# Mutations in an antibody Fv directed at SecD

The target was the preprotein translocase subunit SecD of Klebsiella pneumoniae, possibly a single domain of it.

Target sequence: MEVDMDTALGKLQEQNIDSLRSELRDKGIPYATVRKEDNYGLSIVFRDSAARDQAISYLSPRHRDLVISSQGDNSLKAVMTDERLKEAREYAGSAEH

Starting Fv, numbered sequentially along each chain: VH: EVQLQQSGAELVRPGALVKLSCKASGFTIKYSDIHWVKQRPEQGLELIGWIKAGNGKIIYDPKFQDKASITADTSSNTAYLQLSSLTSEDTAVYYCAREQDNALFYWGQGTTLTVSS VL: DIKMTQSPSSMSASLGESVTITCKASRDISKFLSWYQQKPWKSPKTLIYYADILNDGVPSRFSGSGSGQDYSLTISSLESDDTATYYCLQLESKPYTFGSGTKLELK

This is the structural model for those sequences.
Amino acid sequence: MEVDMDTALGKLQEQNIDSLRSELRDKGIPYATVRKEDNYGLSIVFRDSAARDQAISYLSPRHRDLVISSQGDNSLKAVMTDERLKEAREYAGSAEH
Amino acid sequence: EVQLQQSGAELVRPGALVKLSCKASGFTIKYSDIHWVKQRPEQGLELIGWIKAGNGKIIYDPKFQDKASITADTSSNTAYLQLSSLTSEDTAVYYCAREQDNALFYWGQGTTLTVSS
Amino acid sequence: DIKMTQSPSSMSASLGESVTITCKASRDISKFLSWYQQKPWKSPKTLIYYADILNDGVPSRFSGSGSGQDYSLTISSLESDDTATYYCLQLESKPYTFGSGTKLELK
């Protein structure tokens, strides 16, 4: 149960990373890199705080399952909401039947 | 560990068709952009084209649009490059590469194609 | 398509010297540029991405700079291991395009 849980959440993390990469590129908001973070979260490093703030404003309404906030000078952090994490864990458990 | 394992060397005749493979491990190509790159002997790198494996979107460099066909099979985690109407100009090493974070960070080992009469 | 003009095509330099390789894009690529090192018989390796970010495991004597259309790779304190061919790649728009390469040899 817990072994397949880590795999399922890891795939969700990768999906979120790929989605945010694609949306930033499509919108033309420059970013430097995307990093994996603890608890299946991610962070994105920007050149400056203006690009970071633009990204938060653009991405937040598109990703209600993510809490997207400022991190440091030029980064944002995105983590799944507690509700989304609970939902993902319940799905992984029921899929084992 | 992320790896791209390419198919073995090919020796083919002019006019033939060849299909090269690039199998991914350590990641799922469904969520990835895969590029194909050509390098003729003692020459530079040329980008052939790109595929977004999950939706099948493809963009070719115009130079290769009538030469190359790029495909992917997400169930086997493998990308393919097909080259048609082979000539001596197609003799080269062919690389596959995974795009990540504004670079081609992961490269296959290359497949040597020799077109000889 | 975006044309990348890379120079010089080749160069020789001595151990410990500093060298700079340049790439000019035919239009603004907004720092969507990466640098690669390729040794004979080997796949290319990423040195620098997003114009100026050093890839993990790459020595700090490598650095990148630039914006707009004009970009450079600097290698300080050259070592024998730096004998290679270097390429830039623009990733602003598909199809992505490589520079023609710079062959670096040590005297």
């Amino acid at each position: 149960m817990e072994v397949d849980m880590d795999t399922a959440l890891g795939k969700l993390q990768e999906q979120n990373i790929d989605s945010l990469r694609s949306e930033l590129r499509d919108k033309g908001i420059p970013y430097a890199t995307v990093r994996k973070e603890d608890n299946y979260g991610l962070s994105i490093v920007f050149r400056d705080s203006a690009a970071r703030d633009q990204a938060i404003s653009y991405l937040s309404p598109r990703h209600r399952d993510l809490v997207i906030s400022s991190q440091g000078d030029n980064s944002l952090k995105a983590v799944m909401t507690d509700e989304r994490l609970k939902e993902a864990r319940e799905y992984a458990g029921s899929a084992e039947h | 560990e992320v790896q791209l394992q390419q198919s073995g060397a090919e020796l083919v005749r002019p006019g033939a068709l060849v299909k090269l493979s690039c199998k991914a491990s350590g990641f799922t190509i469904k969520y990835s952009d895969i590029h194909w790159v050509k390098q003729r002997p003692e020459q530079g790198l040329e980008l052939i084209g790109w595929i977004k494996a999950g939706n099948g979107k493809i963009i070719y460099d115009p130079k290769f649009q009538d030469k190359a066909s790029i495909t992917a099979d997400t169930s086997s985690n493998t990308a393919y490059l097909q080259l048609s109407s082979l000539t001596s100009e197609d003799t080269a090493v062919y690389y596959c590469a995974r795009e990540q974070d504004n670079a081609l960070f992961y490269w296959g080992q290359g497949t040597t194609l020799t077109v000889s009469s | 398509d975006i044309k990348m003009t890379q120079s010089p095509s080749s160069m020789s330099a001595s151990l410990g010297e500093s060298v700079t390789i340049t790439c000019k894009a035919s239009r603004d690529i907004s720092k969507f540029l990466s640098w690669y090192q390729q040794k004979p018989w080997k796949s290319p390796k990423t040195l620098i991405y997003y114009a100026d970010i050093l890839n993990d495991g790459v020595p700090s004597r490598f650095s990148g700079s630039g914006s707009g259309q004009d970009y450079s790779l600097t290698i300080s304190s050259l070592e024998s291991d730096d004998t290679a061919t270097y390429y830039c790649l623009q990733l602003e728009s598909k199809p992505y395009t490589f520079g023609s390469g710079t062959k670096l040899e040590l005297k």

All structures and effects on binding were predicted from computer models of the interface, and none was measured.

## Heavy and light loops together

The binder bearing heavy Y31L, in CDR-H1, was predicted to underperform the starting Fv, which remained the working design. Neither could be placed reliably on the target, so contacts could not explain the difference.

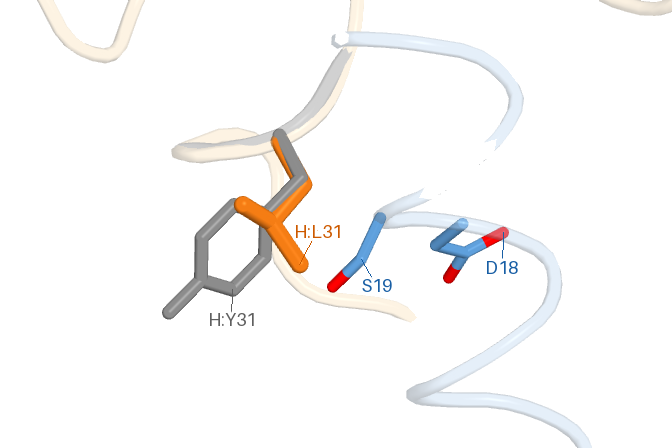
Heavy Y31L near target D18 and S19, with the old binder laid onto the new pose, the old side chain in gray, the new one in orange and target residues in blue. Only one of the repeated predictions is pictured each time, with dashes for its possible hydrogen bonds; the text goes by what most predictions agree on, which may be fewer bonds.

For the binder carrying heavy N102D, light Y50R and light L91E, predicted association was disfavored relative to the working design. These mutations added charges to CDR-H3, CDR-L2 and CDR-L3, but the pose stayed uncertain and none could be blamed individually.

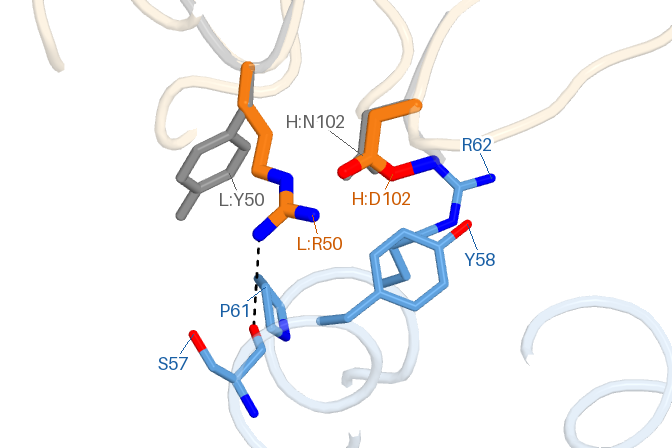
Heavy N102D and light Y50R with target S57, Y58, P61 and R62, the old binder overlaid on the new pose.

Against the working design, the combination of heavy S32V, heavy K52R and light L91F likely won on binding by a wide margin, and it became the working design. A defined pose emerged in which heavy R52, in CDR-H2, lay against target S22 and formed a salt bridge with target D26, despite the nearby positive charge of target R25. Arginine's broad guanidinium group may have reached the carboxylate more readily than lysine could. Heavy V32 and light F91 made no consistent target contact, and this mutant alone could not apportion the gain.

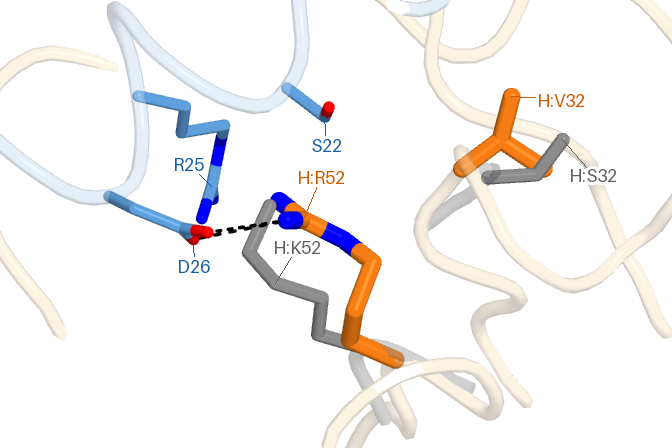
Heavy K52R and S32V with target S22, R25 and D26, the old binder overlaid on the new pose.

## The light-chain loops CDR-L1 and CDR-L3

The binder bearing light F32Y was predicted to perform like the working design and was not kept. The CDR-L1 ring still rested on target P30 and now hydrogen-bonded to the backbone of target Y31. Hydrogen bonds also appeared from heavy N102 to target R25 and from light S30 to target R47, but heavy D33 lost its salt bridge to target R25, perhaps offsetting these gains.

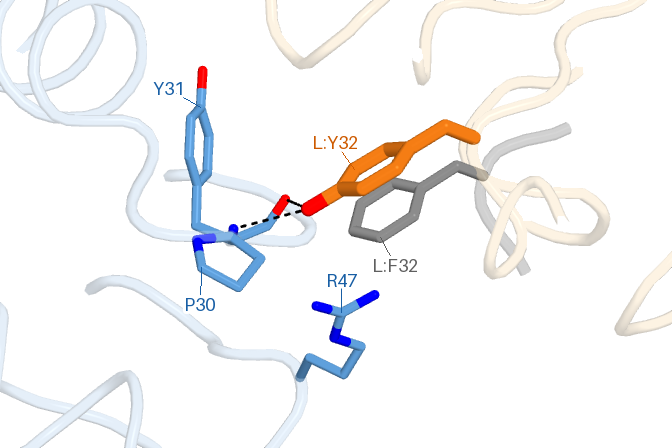
Light F32Y with target P30, Y31 and R47.

For the binder carrying light S30Q, computed association was on par with the working design, which stayed unchanged. Serine had only grazed target R47, whereas the longer glutamine hydrogen-bonded to it. Such a bond may gain little when it competes with water and restrains a flexible side chain.

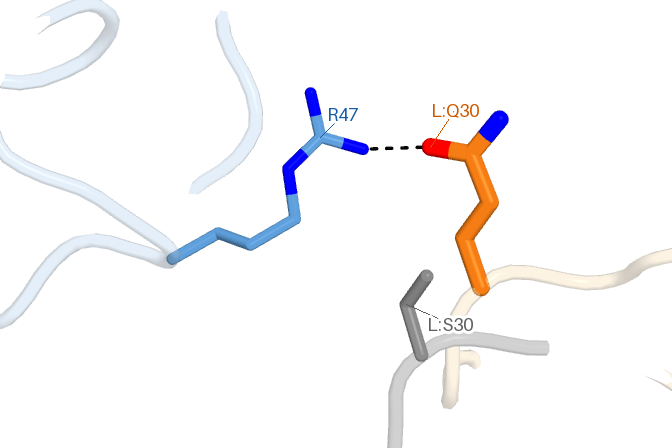
Light S30Q beside target R47.

Against the working design, the reversion light F91L likely lost on binding, so phenylalanine stayed. Leucine brushed target R25, where phenylalanine had no persistent contact, and light S30 gained a hydrogen bond to target R47. These contacts did not explain the loss; the aromatic ring may have supported neighboring loops from within the Fv.

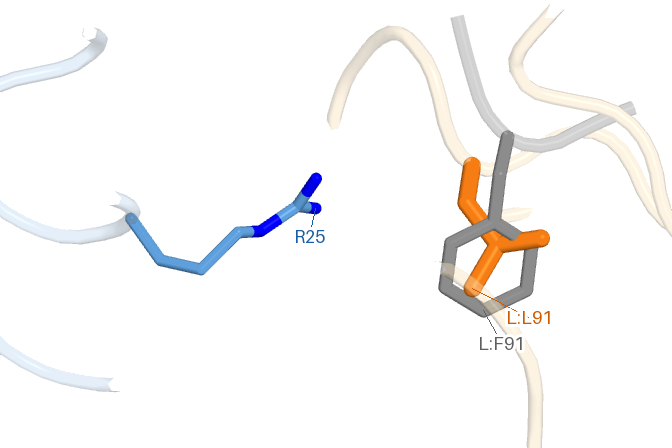
Light F91L beside target R25.

The binder bearing light F32L was modelled as roughly matching the working design and was set aside. Leucine gave up the ring's contact with target P30, and the salt bridge from heavy D33 to target R25 disappeared. Meanwhile, heavy Y31 gained packing against target Q15 and heavy R52 no longer sat near target R25, possibly compensating.

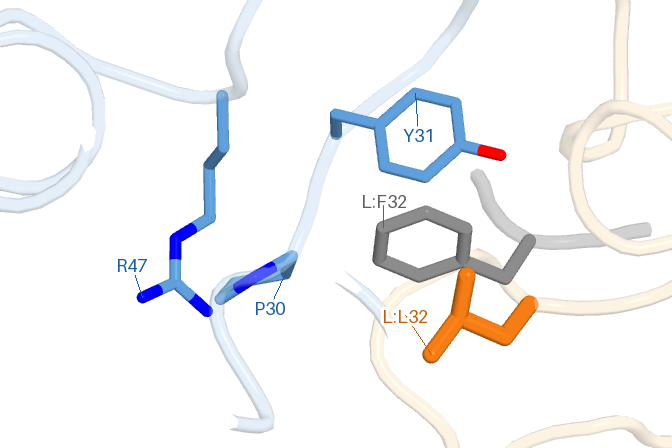
Light F32L with target P30, Y31 and R47.

## CDR-H1, the base of CDR-H3 and the light-chain flank

For the binder carrying heavy Y31R, heavy R98W and light S30N, predicted association was less favorable than for the working design. Target D18 lost both its packing with heavy residue 31 and its salt bridge with heavy residue 98, while light N30 found no stable partner. The pose shifted, adding light-chain packing against target A32, V45 and R47 but breaking the salt bridges from heavy R52 to target D26 and heavy E99 to target R25. The lost charge pairs plausibly outweighed the new packing, and the mutant was dropped.

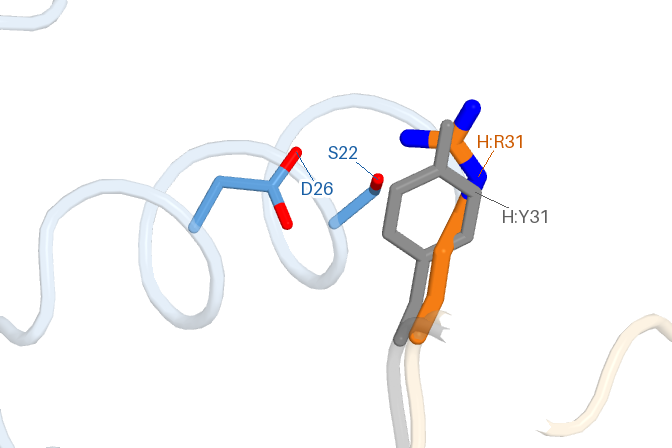
Heavy Y31R with target S22 and D26, the old binder overlaid on the new pose.

Against the working design, heavy Y31L likely won on binding and was carried forward. Tyrosine had packed against target D18, whereas leucine lay against target S22, one helical turn along, where a compact aliphatic group may have fitted better. The same mutation had been unfavorable in the starting Fv, suggesting that its value depended on the pose established since.

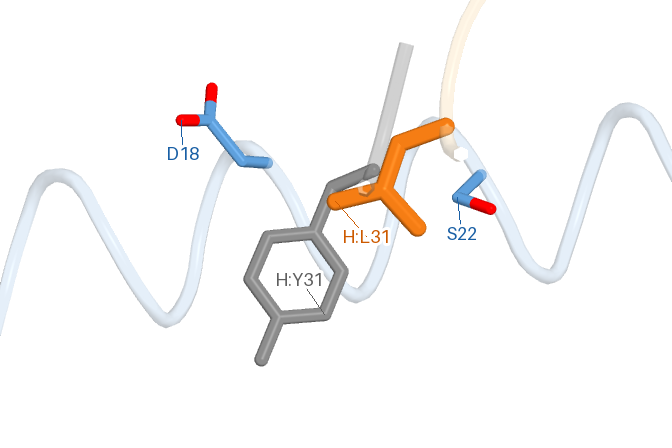
Heavy Y31L with target D18 and S22.

The binder bearing light I53Y, in CDR-L2, was predicted to outperform the working design and replaced it. Both side chains contacted target T33, but the flat ring may have covered that strand more effectively. Heavy D101 also gained packing against target Y31, so part of the benefit may have been indirect.

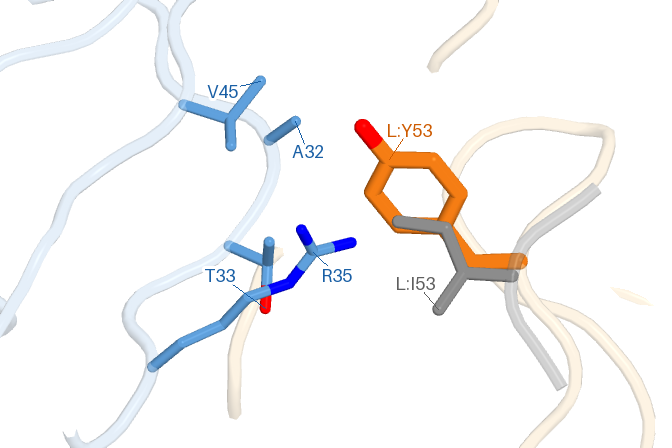
Light I53Y with target A32, T33, R35 and V45.

## CDR-H3 and the target helix

For the binder carrying heavy Q100I, modelled association was disfavored relative to the working design, and glutamine was retained. It had lain against target R21, which isoleucine scarcely reached, and heavy L31 and R52 both lost contacts with target S22. A shorter, branched, nonpolar side chain was probably a poor neighbor for the target arginine.

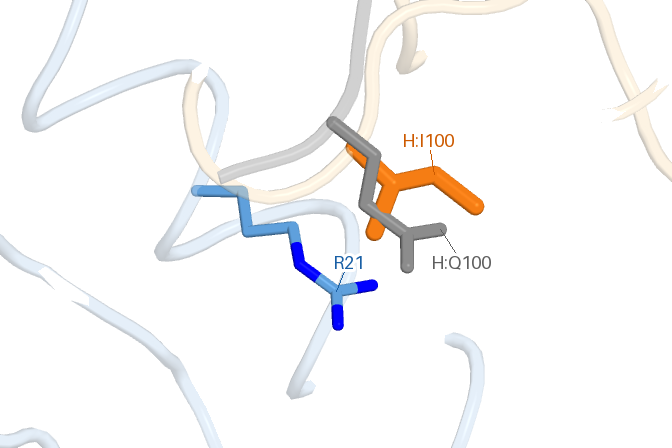
Heavy Q100I beside target R21.

Against the working design, heavy E99D likely lost heavily on binding and was rejected. Glutamate had both packed against target R25 and formed a salt bridge with it; aspartate did neither. The pose shifted, gaining contacts at target A32 and T33 while losing those of heavy L31 and R52 with target S22 and of heavy R52 with target D26. Since charge was conserved, the loss of one methylene's reach was the probable cause.

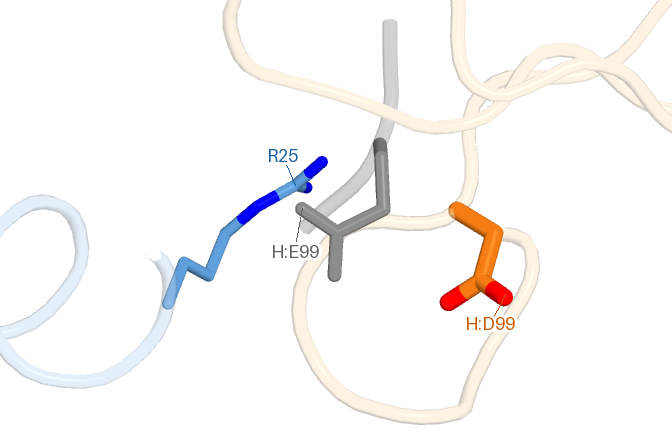
Heavy E99D beside target R25.

## The heavy-chain loops and CDR-L1

The binder bearing heavy R52V, light S30L and light F32L was predicted to fall far short of the working design and was discarded. Valine could not reproduce arginine's hydrogen bond to target S22 or salt bridge with target D26. Light L30 lost hold of target R47, and light L32 met target A32 instead of target P30, Y31 and R47. The pose moved, and heavy E99 lost its salt bridge to target R25. Light F32L alone had been tolerated earlier, making removal of heavy R52 a plausible cause, though it was never tested separately.

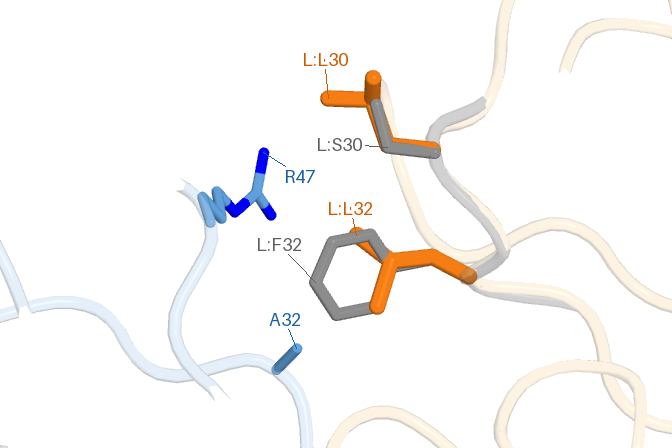
Light F32L and S30L with target A32 and R47, the old binder overlaid on the new pose.

For the binder carrying heavy R98K, light S30G and light F32Y, predicted association was favored over the working design, and all three mutations were kept. Heavy R98 had by then lost its salt bridge with target D18; lysine restored it, although it too lay near the positively charged target R21. Light G30 replaced serine's packing against target R47 with a hydrogen bond from its own backbone, and light Y32 bonded to the backbone of target Y31 while still contacting target P30.

Elsewhere, heavy L31 and V32 gained packing against target Q15 and D18, respectively, and heavy L31 exchanged packing for a backbone hydrogen bond at target S22. Heavy R52 lost its hydrogen bond to that serine, and heavy D33 its salt bridge to target R25. Light F32Y alone had earlier been neutral, and no single mutation could be credited.

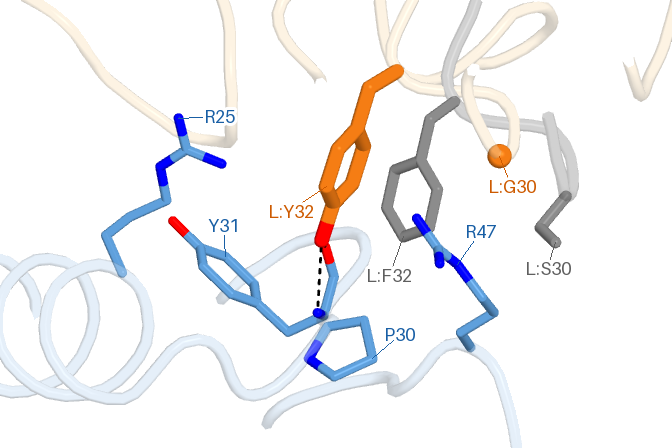
Light F32Y and S30G with target R25, P30, Y31 and R47.

Against the working design, heavy D33L likely tied on binding and was not adopted. The aspartate no longer had a regular target partner, whereas leucine packed against target S22. Gains at heavy R52, E99 and D101 accompanied losses at heavy L31 and N102, and these apparently cancelled.

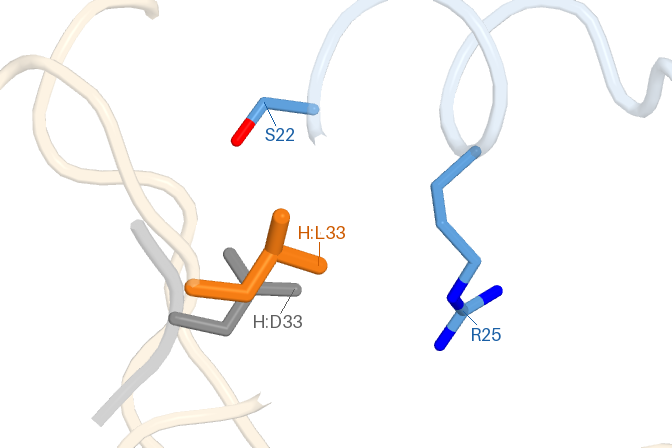
Heavy D33L with target S22 and R25.

## The interface as a whole

The best design combined heavy Y31L, S32V, K52R and R98K with light S30G, F32Y, I53Y and L91F. Its interface was modelled with confidence, and it was predicted to bind far better than the starting Fv.

Final sequence: VH: EVQLQQSGAELVRPGALVKLSCKASGFTIKLVDIHWVKQRPEQGLELIGWIRAGNGKIIYDPKFQDKASITADTSSNTAYLQLSSLTSEDTAVYYCAKEQDNALFYWGQGTTLTVSS VL: DIKMTQSPSSMSASLGESVTITCKASRDIGKYLSWYQQKPWKSPKTLIYYADYLNDGVPSRFSGSGSGQDYSLTISSLESDDTATYYCLQFESKPYTFGSGTKLELK

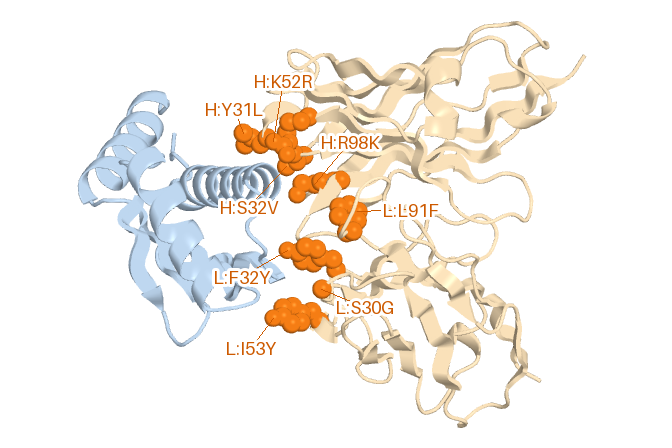
The final complex, with the target in pale blue, the binder in pale orange and side chains that differ from the start as orange spheres.

The predictions favored complementary charges of sufficient reach along the target helix: heavy K98 for target D18, heavy D101 for target R21, heavy E99 for target R25 and heavy R52 for target D26. The evidence was most direct for heavy E99, whereas heavy D101 was never varied. Polar heavy Q100 and N102 lay against the helix's arginines, with aliphatic heavy L31 and V32 beside target D18.

On the light chain, the favored design placed tyrosines at positions 49, 50 and 53 over target A32 and T33, paired light E92 with target R47, and kept an aromatic ring at position 91. Light positions 30 and 32 and heavy position 33 tolerated the single mutations tried. The predictions argued against shortening heavy E99, placing isoleucine at heavy position 100, or using combinations that removed the positive charge at heavy position 52 or 98. Extra contacts on the target strands never made up for a pose that gave up the helix's salt bridges.